# Side-chain replacements in a nanobody against a flavodoxin-like protein

Target, a flavodoxin-like domain-containing protein from Pseudoramibacter alactolyticus: MSVIALYISSVTGNTRQVADAIRKDLFPAYEVIVCDSRSPAAYPKADLCLLCFWCRRATLDPNSQKVLHLYRRQPFLAIGTMGGHPNSAYGERVRENVRQAVDANNRCQGIFLCRGKIPEARTEYRRALPKDHRLYLDDAGYARHLSSRSHPDAADLTHAVAFVRNALRRLDL

Starting binder, a 113-residue nanobody (VHH): DVQLQASGGGSVQAGGSLRLSCVASQNISRMNLVGWYRQVPGSQRERVALIQGDMIYYAGSVEGRFTISRDNAKNSIYLQMNNLKPEDSAVYYCRAYLRDFYWGQGTQVTVSS

This is the structural model for those sequences.
């Protein structure tokens, strides 16, 4: 029976929703060890690591980055949530940065991105800034924030599960 | 290091009940996975019942007859086996994960027809 280490880094719950859908789909066919990326003191021996991260500054969140330093030559799948659109120029920059981060010491087996909810407090904060502030949220940005509120949705979760299943089949796990 | 001590096996007639216990040497409140496996000589160990987080699994052959539970205060994992059948005869092993995987020693269950 293959062992999967599922690392979760989540602040607002977006990443946890995706990770939970994957965990439930893998049970009971796989032994899944759930790991909190904030406290990676003990590392399971696993056939595959699933790194569930949230995007920060076009790359992995800091706790997810720390997990990559705990392994060498380890197969990883990177599964991320982001406020913006995965099929955008920004999404491609995220994929490239994440691949480079994983491949520095490990083996990236694939990268999945989906949208997650941008908290209302962040929207309100940015919207209240002066219009000449670099973080000011203009009308187009505000619309993007509002459209994020329903994410991750059922389709996002279904696609994340399919991504993992396809990778496991390809890896013969 | 975690040690798992399994007990409660024995001989029983078909239709009878047994309760297996597995006591851990350390606090089990943080154990992600606990469960029971069984093995008939010449076969691989098969999963009987698992608890993983909020999810419970039963093998199809035991569903509705067996109940897995845990008592964190007693560091114990249980398997209540009701309406036992001759095909339930096996060595039963408890398993737990706490930073590593651990097995209990087996306890024999024998069901006579």
């Amino acid at each position: 029976m293959s062992v999967i280490a599922l690392y979760i880094s989540s602040v607002t719950g977006n990443t946890r929703q995706v990770a939970d859908a994957i965990r439930k789909d893998l049970f009971p066919a796989y032994e899944v060890i759930v790991c909190d990326s904030r406290s990676p003191a003990a590392y399971p021996k696993a056939d595959l690591c699933l790194l569930c991260f949230w995007c920060r500054r076009a790359t992995l969140d800091p706790n997810s980055q720390k997990v990559l330093h705990l392994y060498r030559r380890q197969p990883f799948l990177a599964i991320g949530t982001m406020g913006g659109h995965p099929n955008s120029a920004y999404g491609e920059r995220v994929r490239e940065n994440v691949r480079q981060a994983v491949d520095a010491n490990n083996r990236c087996q694939g990268i999945f991105l989906c949208r997650g909810k941008i908290p209302e407090a962040r929207t309100e904060y940015r919207r209240a800034l002066p219009k000449d502030h670099r973080l000011y949220l203009d009308d187009a940005g505000y619309a993007r924030h509002l459209s994020s509120r329903s994410h991750p949705d059922a389709a996002d979760l279904t696609h994340a599960v399919a991504f993992v299943r396809n990778a496991l089949r390809r890896l013969d796990l | 290091d975690v040690q798992l001590q399994a007990s409660g096996g024995g001989s029983v007639q078909a239709g009878g009940s047994l309760r297996l216990s597995c006591v851990a040497s350390q606090n089990i409140s943080r154990m992600n996975l606990v469960g029971w496996y069984r093995q008939v000589p010449g076969s691989q160990r098969e999963r009987v019942a698992l608890i993983q987080g909020d999810m419970i699994y039963y093998a199809g052959s035991v569903e509705g007859r067996f109940t897995i539970s845990r008592d964190n205060a007693k560091n114990s994992i249980y398997l209540q086996m009701n309406n036992l059948k001759p095909e339930d005869s096996a060595v039963y092993y408890c398993r737990a994960y706490l930073r590593d995987f651990y097995w209990g020693q087996g306890t024999q269950v024998t069901v006579s027809s």

The site centred on the target's E31–V34 strand and the F27/P28 loop before it. Around these lay helix residues R23 and K24, N-terminal M1 and V3, and loop residues A42 and P44. The binder's CDR1 met the strand, CDR2 spanned helix, loop and strand, and CDR3 reached from target E31 to P44. Framework residues Y37 and R47 also made contact.

Numbering is sequential along each chain and follows no antibody scheme. All structures and binding outcomes here were computed, and none was measured.

## 1. L33Y, D54S, F101Y

In the starting binder, L33 rested against target E31, D54 formed a salt bridge with target R23, and F101 covered target V3, E31 and I33. With L33Y, D54S and F101Y adopted, the target was predicted to be held more weakly, so the start remained the working design.

No reliable pose emerged. Serine cannot replace the charge that paired with R23, but either tyrosine could also have contributed.

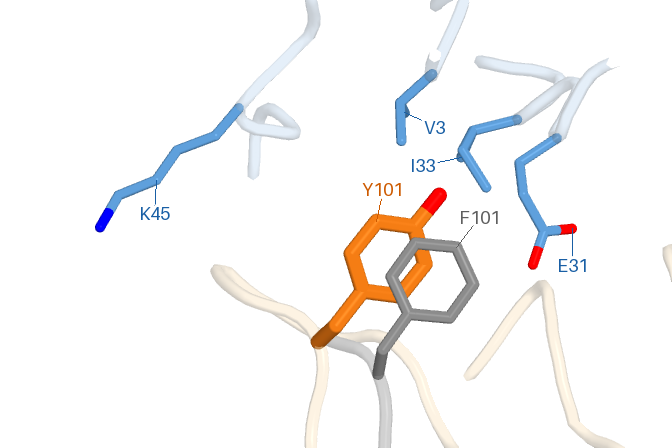
F101Y beside target V3, E31, I33 and K45, with the old side chain gray, the new one orange and target residues blue. The close-ups each come from a single predicted structure, whose polar contacts are dashed; the text counts only contacts that most of the models share.

## 2. N32Q, L33F

In CDR1, N32 hydrogen-bonded to the backbone of target V34, and L33 touched target E31. Under N32Q and L33F, the modelled interface became far stronger, and this became the working design.

Q32 kept the backbone bond and added packing against target I33, while F33 stayed on E31. Binder R95 gained packing on E31, and binder R47 lost its packing on target P28. Glutamine's extra methylene may have fitted the strand better, though this design did not separate the replacements.

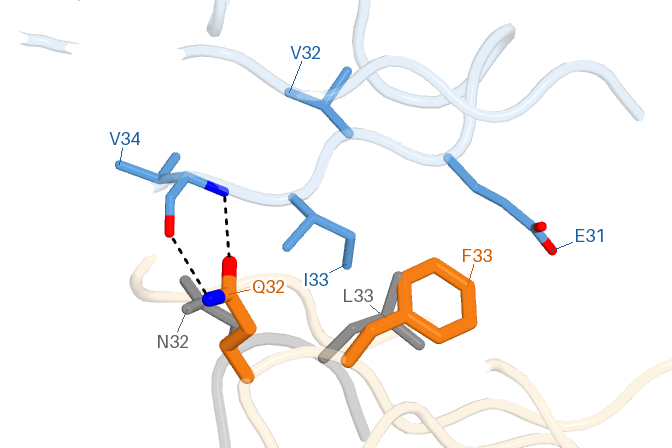
N32Q and L33F beside target E31, V32, I33 and V34.

## 3. Y97P

Y97 in CDR3 lay across target I33 and P44. Y97P sent predicted binding down against the working design and was dropped.

Proline touched I33 but not P44. Binder Q32 also lost its contacts with target I33 and V34, and binder Y37 its hydrogen bond to target E31. Proline's short reach and constrained backbone probably disturbed the fit along the strand.

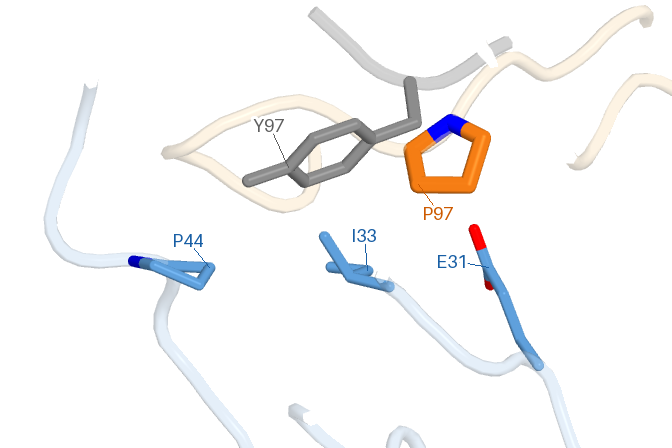
Y97P beside target E31, I33 and P44.

## 4. Q52Y, R95Y

Q52 in CDR2 touched target F27 and V32 and hydrogen-bonded to the V32 backbone. R95 in CDR3 lay against target E31 in a salt bridge. Edited by Q52Y and R95Y, the binder was expected to bind far less strongly, and neither was kept.

The complex could not be placed with confidence. Losing the charge pair and crowding the strand with a ring were both plausible causes.

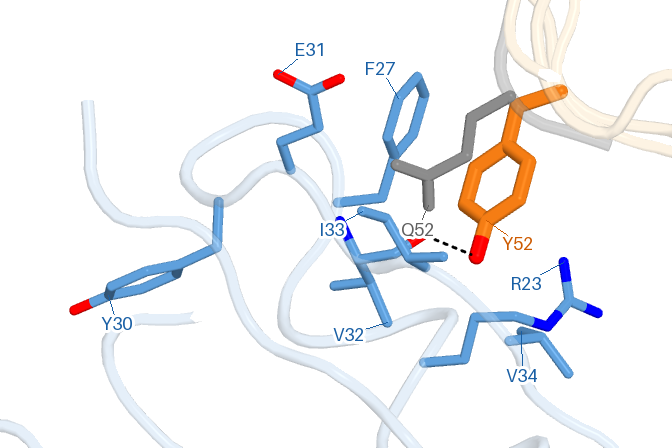
Q52Y beside target R23, F27 and Y30 through V34.

## 5. L50T

L50 in CDR2 sat against target F27. With L50T adopted, the computed hold on the target was far weaker, so leucine stayed.

Threonine made no lasting target contact. Binder Q52 and R95 lost their packing on target V32 and E31, although binder R47 regained target P28. The smaller, more polar side chain likely left the F27 ring poorly covered.

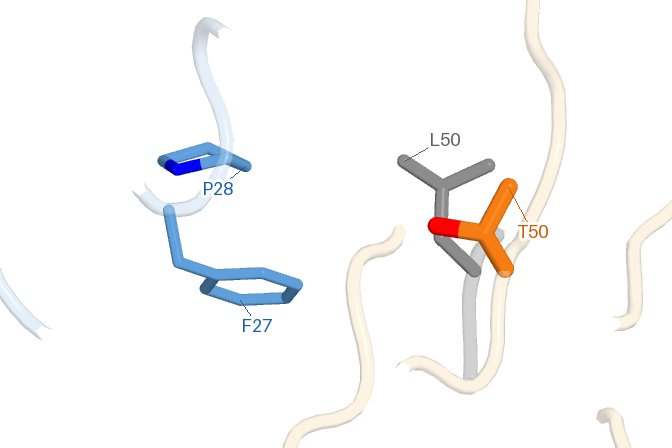
L50T beside target F27 and P28.

## 6. M55L

M55 in CDR2 touched target R23, K24 and F27. Under M55L, the predicted interface became stronger, and the replacement joined the working design.

Leucine contacted K24 and F27 and added no new partner, so the contacts alone did not explain the gain. Being less flexible than methionine, it may have cost less to hold in place.

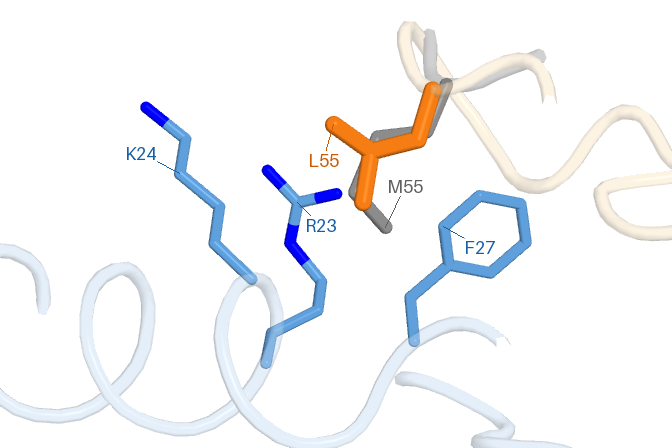
M55L beside target R23, K24 and F27.

## 7. V34I, Q52N

The binder's own V34, in CDR1, had no persistent target contact, while Q52 touched target F27 and V32 and bonded to the V32 backbone. V34I with Q52N moved predicted binding up, and both were carried forward.

I34 also stayed off the target. N52 kept F27 and the backbone bond but gave up packing on V32. Binder F33 reached F27, while target E31 lost its hydrogen bond from binder Y37 and its packing with binder R95. The shorter amide may have drawn CDR2 closer, or isoleucine may have acted within the nanobody.

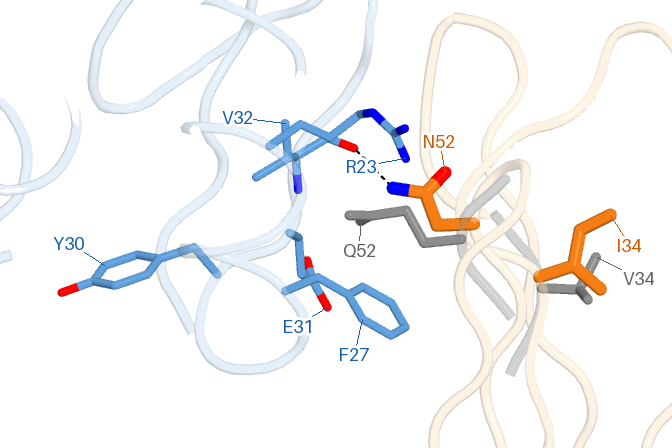
Q52N and V34I with target R23, F27, Y30, E31 and V32.

## 8. I56R, R95T

I56 in CDR2 only grazed target F27, and binder R95 paired with target E31. Edited by I56R and R95T, the binder was predicted to bind far less strongly, and the working design stood.

R56 remained at the margin of F27, and T95 made no stable contact. Binder F33 lost F27, and new contacts with target M1, V3 and A29 did not compensate. The missing salt bridge seemed the likelier cause, though it was not isolated.

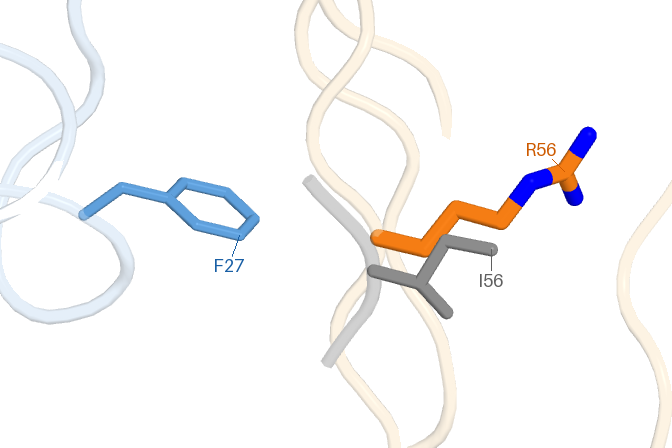
I56R beside target F27.

## 9. Q32N

Binder Q32 lay against target I33 and V34 and bonded to the V34 backbone. With Q32N restoring the starting residue, the target was expected to be held far more weakly. Glutamine was retained.

N32 had no steady partner, and binder F33 lost target F27, although binder Y37 and R95 recovered contacts with target E31. Asparagine had made the backbone bond in the starting design, so its shorter reach apparently mattered more in these altered surroundings.

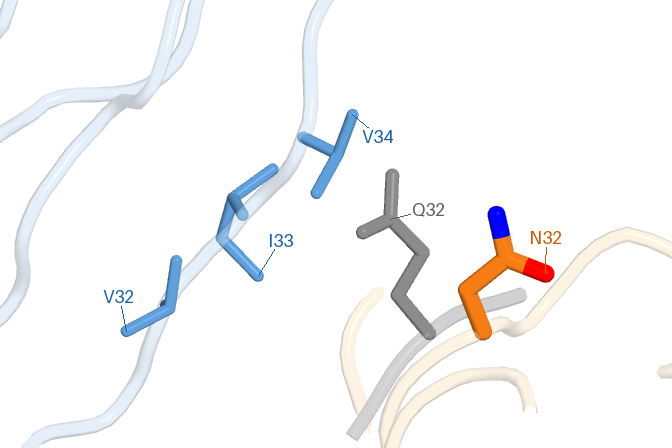
Q32N beside target V32, I33 and V34.

## 10. L55Y, I56V, Y97F

In the working design, L55 touched target R23, K24 and F27, I56 brushed F27, and Y97 covered target I33 and P44. Under L55Y, I56V and Y97F, the computed interface became far weaker, and all three were discarded.

There was no dependable pose to show why. Tyrosine may have been too bulky beside the helix, but the other replacements could not be cleared.

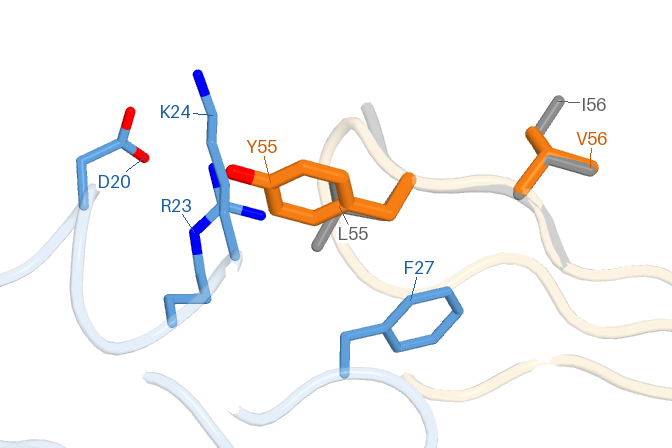
L55Y and I56V laid onto the earlier design's pose, beside target D20, R23, K24 and F27.

## 11. Y57F, Y97W, F101Y

Binder Y57 rested on target F27 and P28, Y97 on target I33 and P44, and F101 on target V3 and E31. Y57F, Y97W and F101Y brought predicted binding down and were not kept.

Each ring kept its partners, and Y101 added a hydrogen bond to E31. The contacts did not account for the decline, and an extra hydrogen bond was evidently no guarantee of improvement.

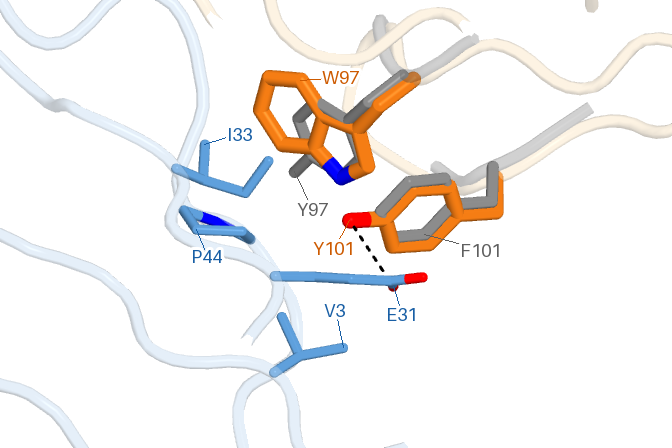
F101Y and Y97W beside target V3, E31, I33 and P44.

## 12. L55Q, R95Y, F101R

Binder L55 met target R23, K24 and F27, R95 paired with target E31, and F101 touched target V3 and E31. Edited by L55Q, R95Y and F101R, the binder was modelled as binding far less strongly, leaving the working design unchanged.

Q55 hydrogen-bonded to R23 and kept F27, Y95 hydrogen-bonded to E31, and R101 took over the salt bridge. However, binder N52 lost its bond to target V32, D54 its bridge to R23, and Y97 its contact with target P44. The new polar pairings seemingly came at the expense of established ones.

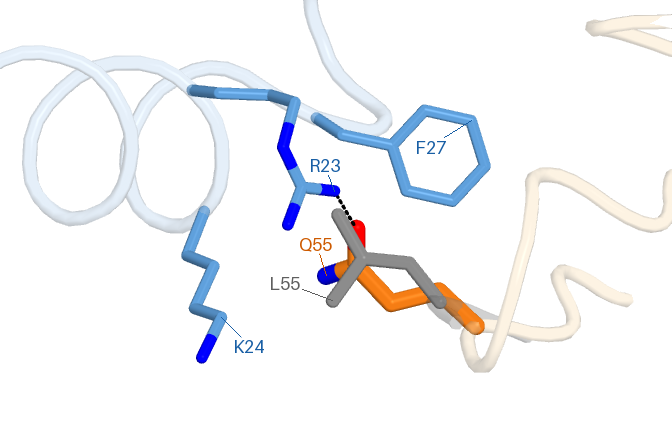
L55Q beside target R23, K24 and F27.

## 13. F33L, L50I, R99Y

Binder F33 touched target F27, Y30 and E31, L50 touched F27, and R99 in CDR3 had no consistent partner by this point. With F33L, L50I and R99Y adopted, the target was predicted to be held more tightly. This became the working design.

L33 kept only E31, I50 stayed on F27, and Y99 settled against target A42. Binder Q32 and F101 lost packing on target I33 and E31, respectively. The ring on A42 may have helped, and isoleucine preserved the nonpolar contact that threonine had lost, but no replacement could be credited alone.

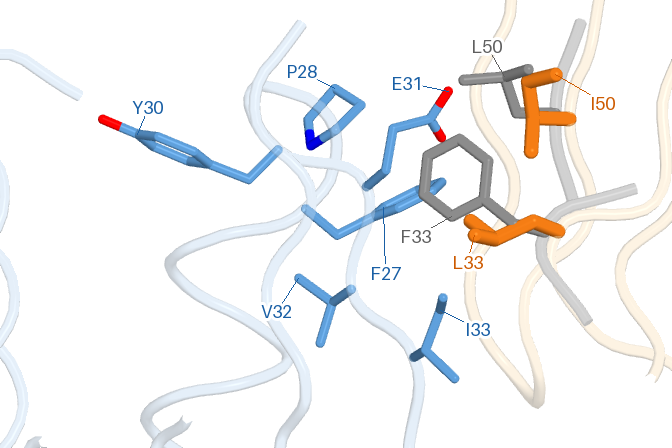
F33L and L50I beside target F27, P28 and Y30 through I33.

## 14. R95F, F101P

Binder R95 bridged to target E31, and F101 now lay against target I33. Under R95F and F101P, the predicted interface became far weaker, and both were rejected.

F95 touched target M1 instead, and P101 had no sustained contact. Added packing elsewhere on target I33 and V3 apparently could not offset losing both the charge pair and the ring at 101.

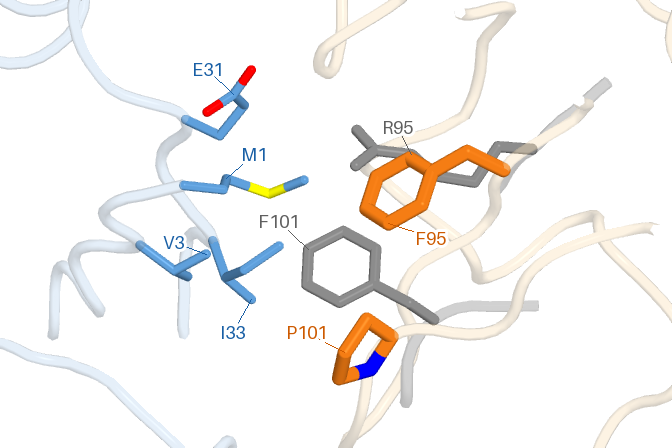
R95F and F101P beside target M1, V3, E31 and I33.

## 15. L55F, R95S

Binder L55 sat against target K24 and F27, and R95 paired with target E31. L55F with R95S sent computed binding far down, and the working design stayed as it was.

No trustworthy pose was obtained. Serine removed the charge facing E31, and phenylalanine may have crowded the helix; either could have mattered.

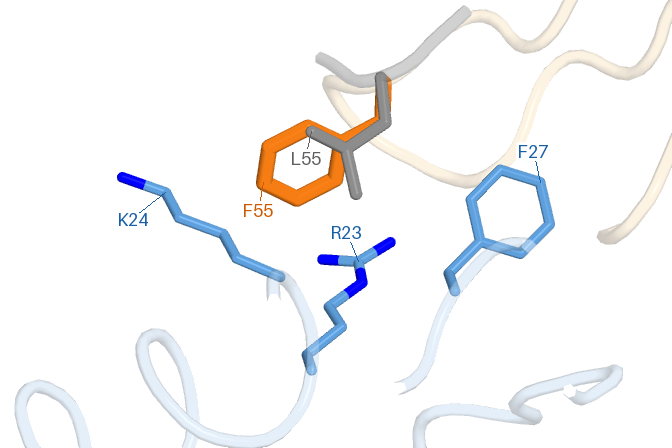
L55F beside target R23, K24 and F27.

## 16. Y57R, Y97H

Binder Y57 covered target F27 and P28, and Y97 covered target I33 and P44. Edited by Y57R and Y97H, the binder was expected to bind far less strongly, and neither was adopted.

The pose was too uncertain to read. More polar side chains probably suited these nonpolar patches poorly.

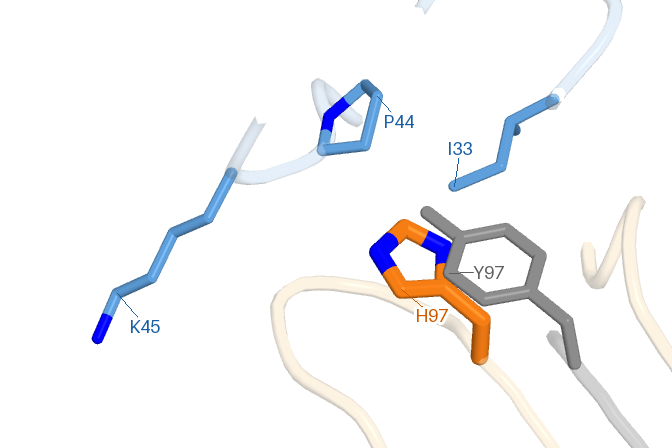
Y97H beside target I33, P44 and K45.

## The final design and what the target wants

Design 13 was the best overall, with predicted binding far better than the start and a confidently modelled interface. It carried N32Q, V34I, L50I, Q52N, M55L and R99Y.

Final sequence: DVQLQASGGGSVQAGGSLRLSCVASQNISRMQLIGWYRQVPGSQRERVAIINGDLIYYAGSVEGRFTISRDNAKNSIYLQMNNLKPEDSAVYYCRAYLYDFYWGQGTQVTVSS

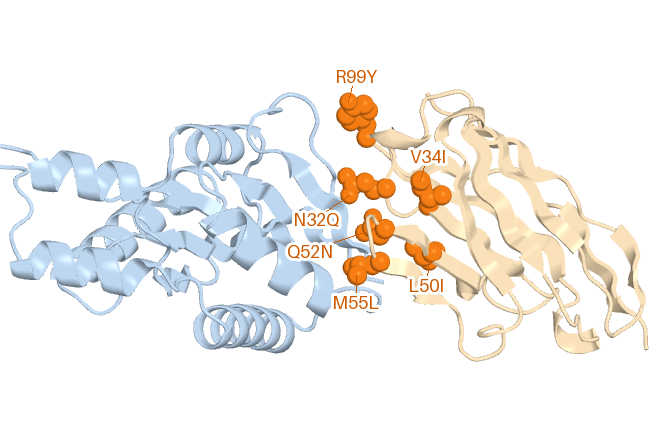
The final complex, with the target pale blue, the binder pale orange and side chains that differ from the start as orange spheres.

The predictions favored amides that reach the target's strand backbone: binder Q32 to target V34, and binder N52 to target V32. Around target F27 they favored nonpolar cover, with leucine or isoleucine at binder position 50, leucine at 55 and tyrosine at 57. In CDR3, the favored design placed rings at 97, 99 and 101 against target I33, P44 and A42.

It also kept binder R47 on target M1 and P28, and salt bridges from binder R95 to target E31 and binder D54 to target R23. Every design that replaced R95 fared far worse, though each carried other replacements too.

The predictions argued most directly against shortening binder Q32, putting threonine at 50 or putting proline at 97. Less directly, they argued against removing either salt-bridge charge, adding rings at 52 or 55, and trading nonpolar packing for extra polar bonds.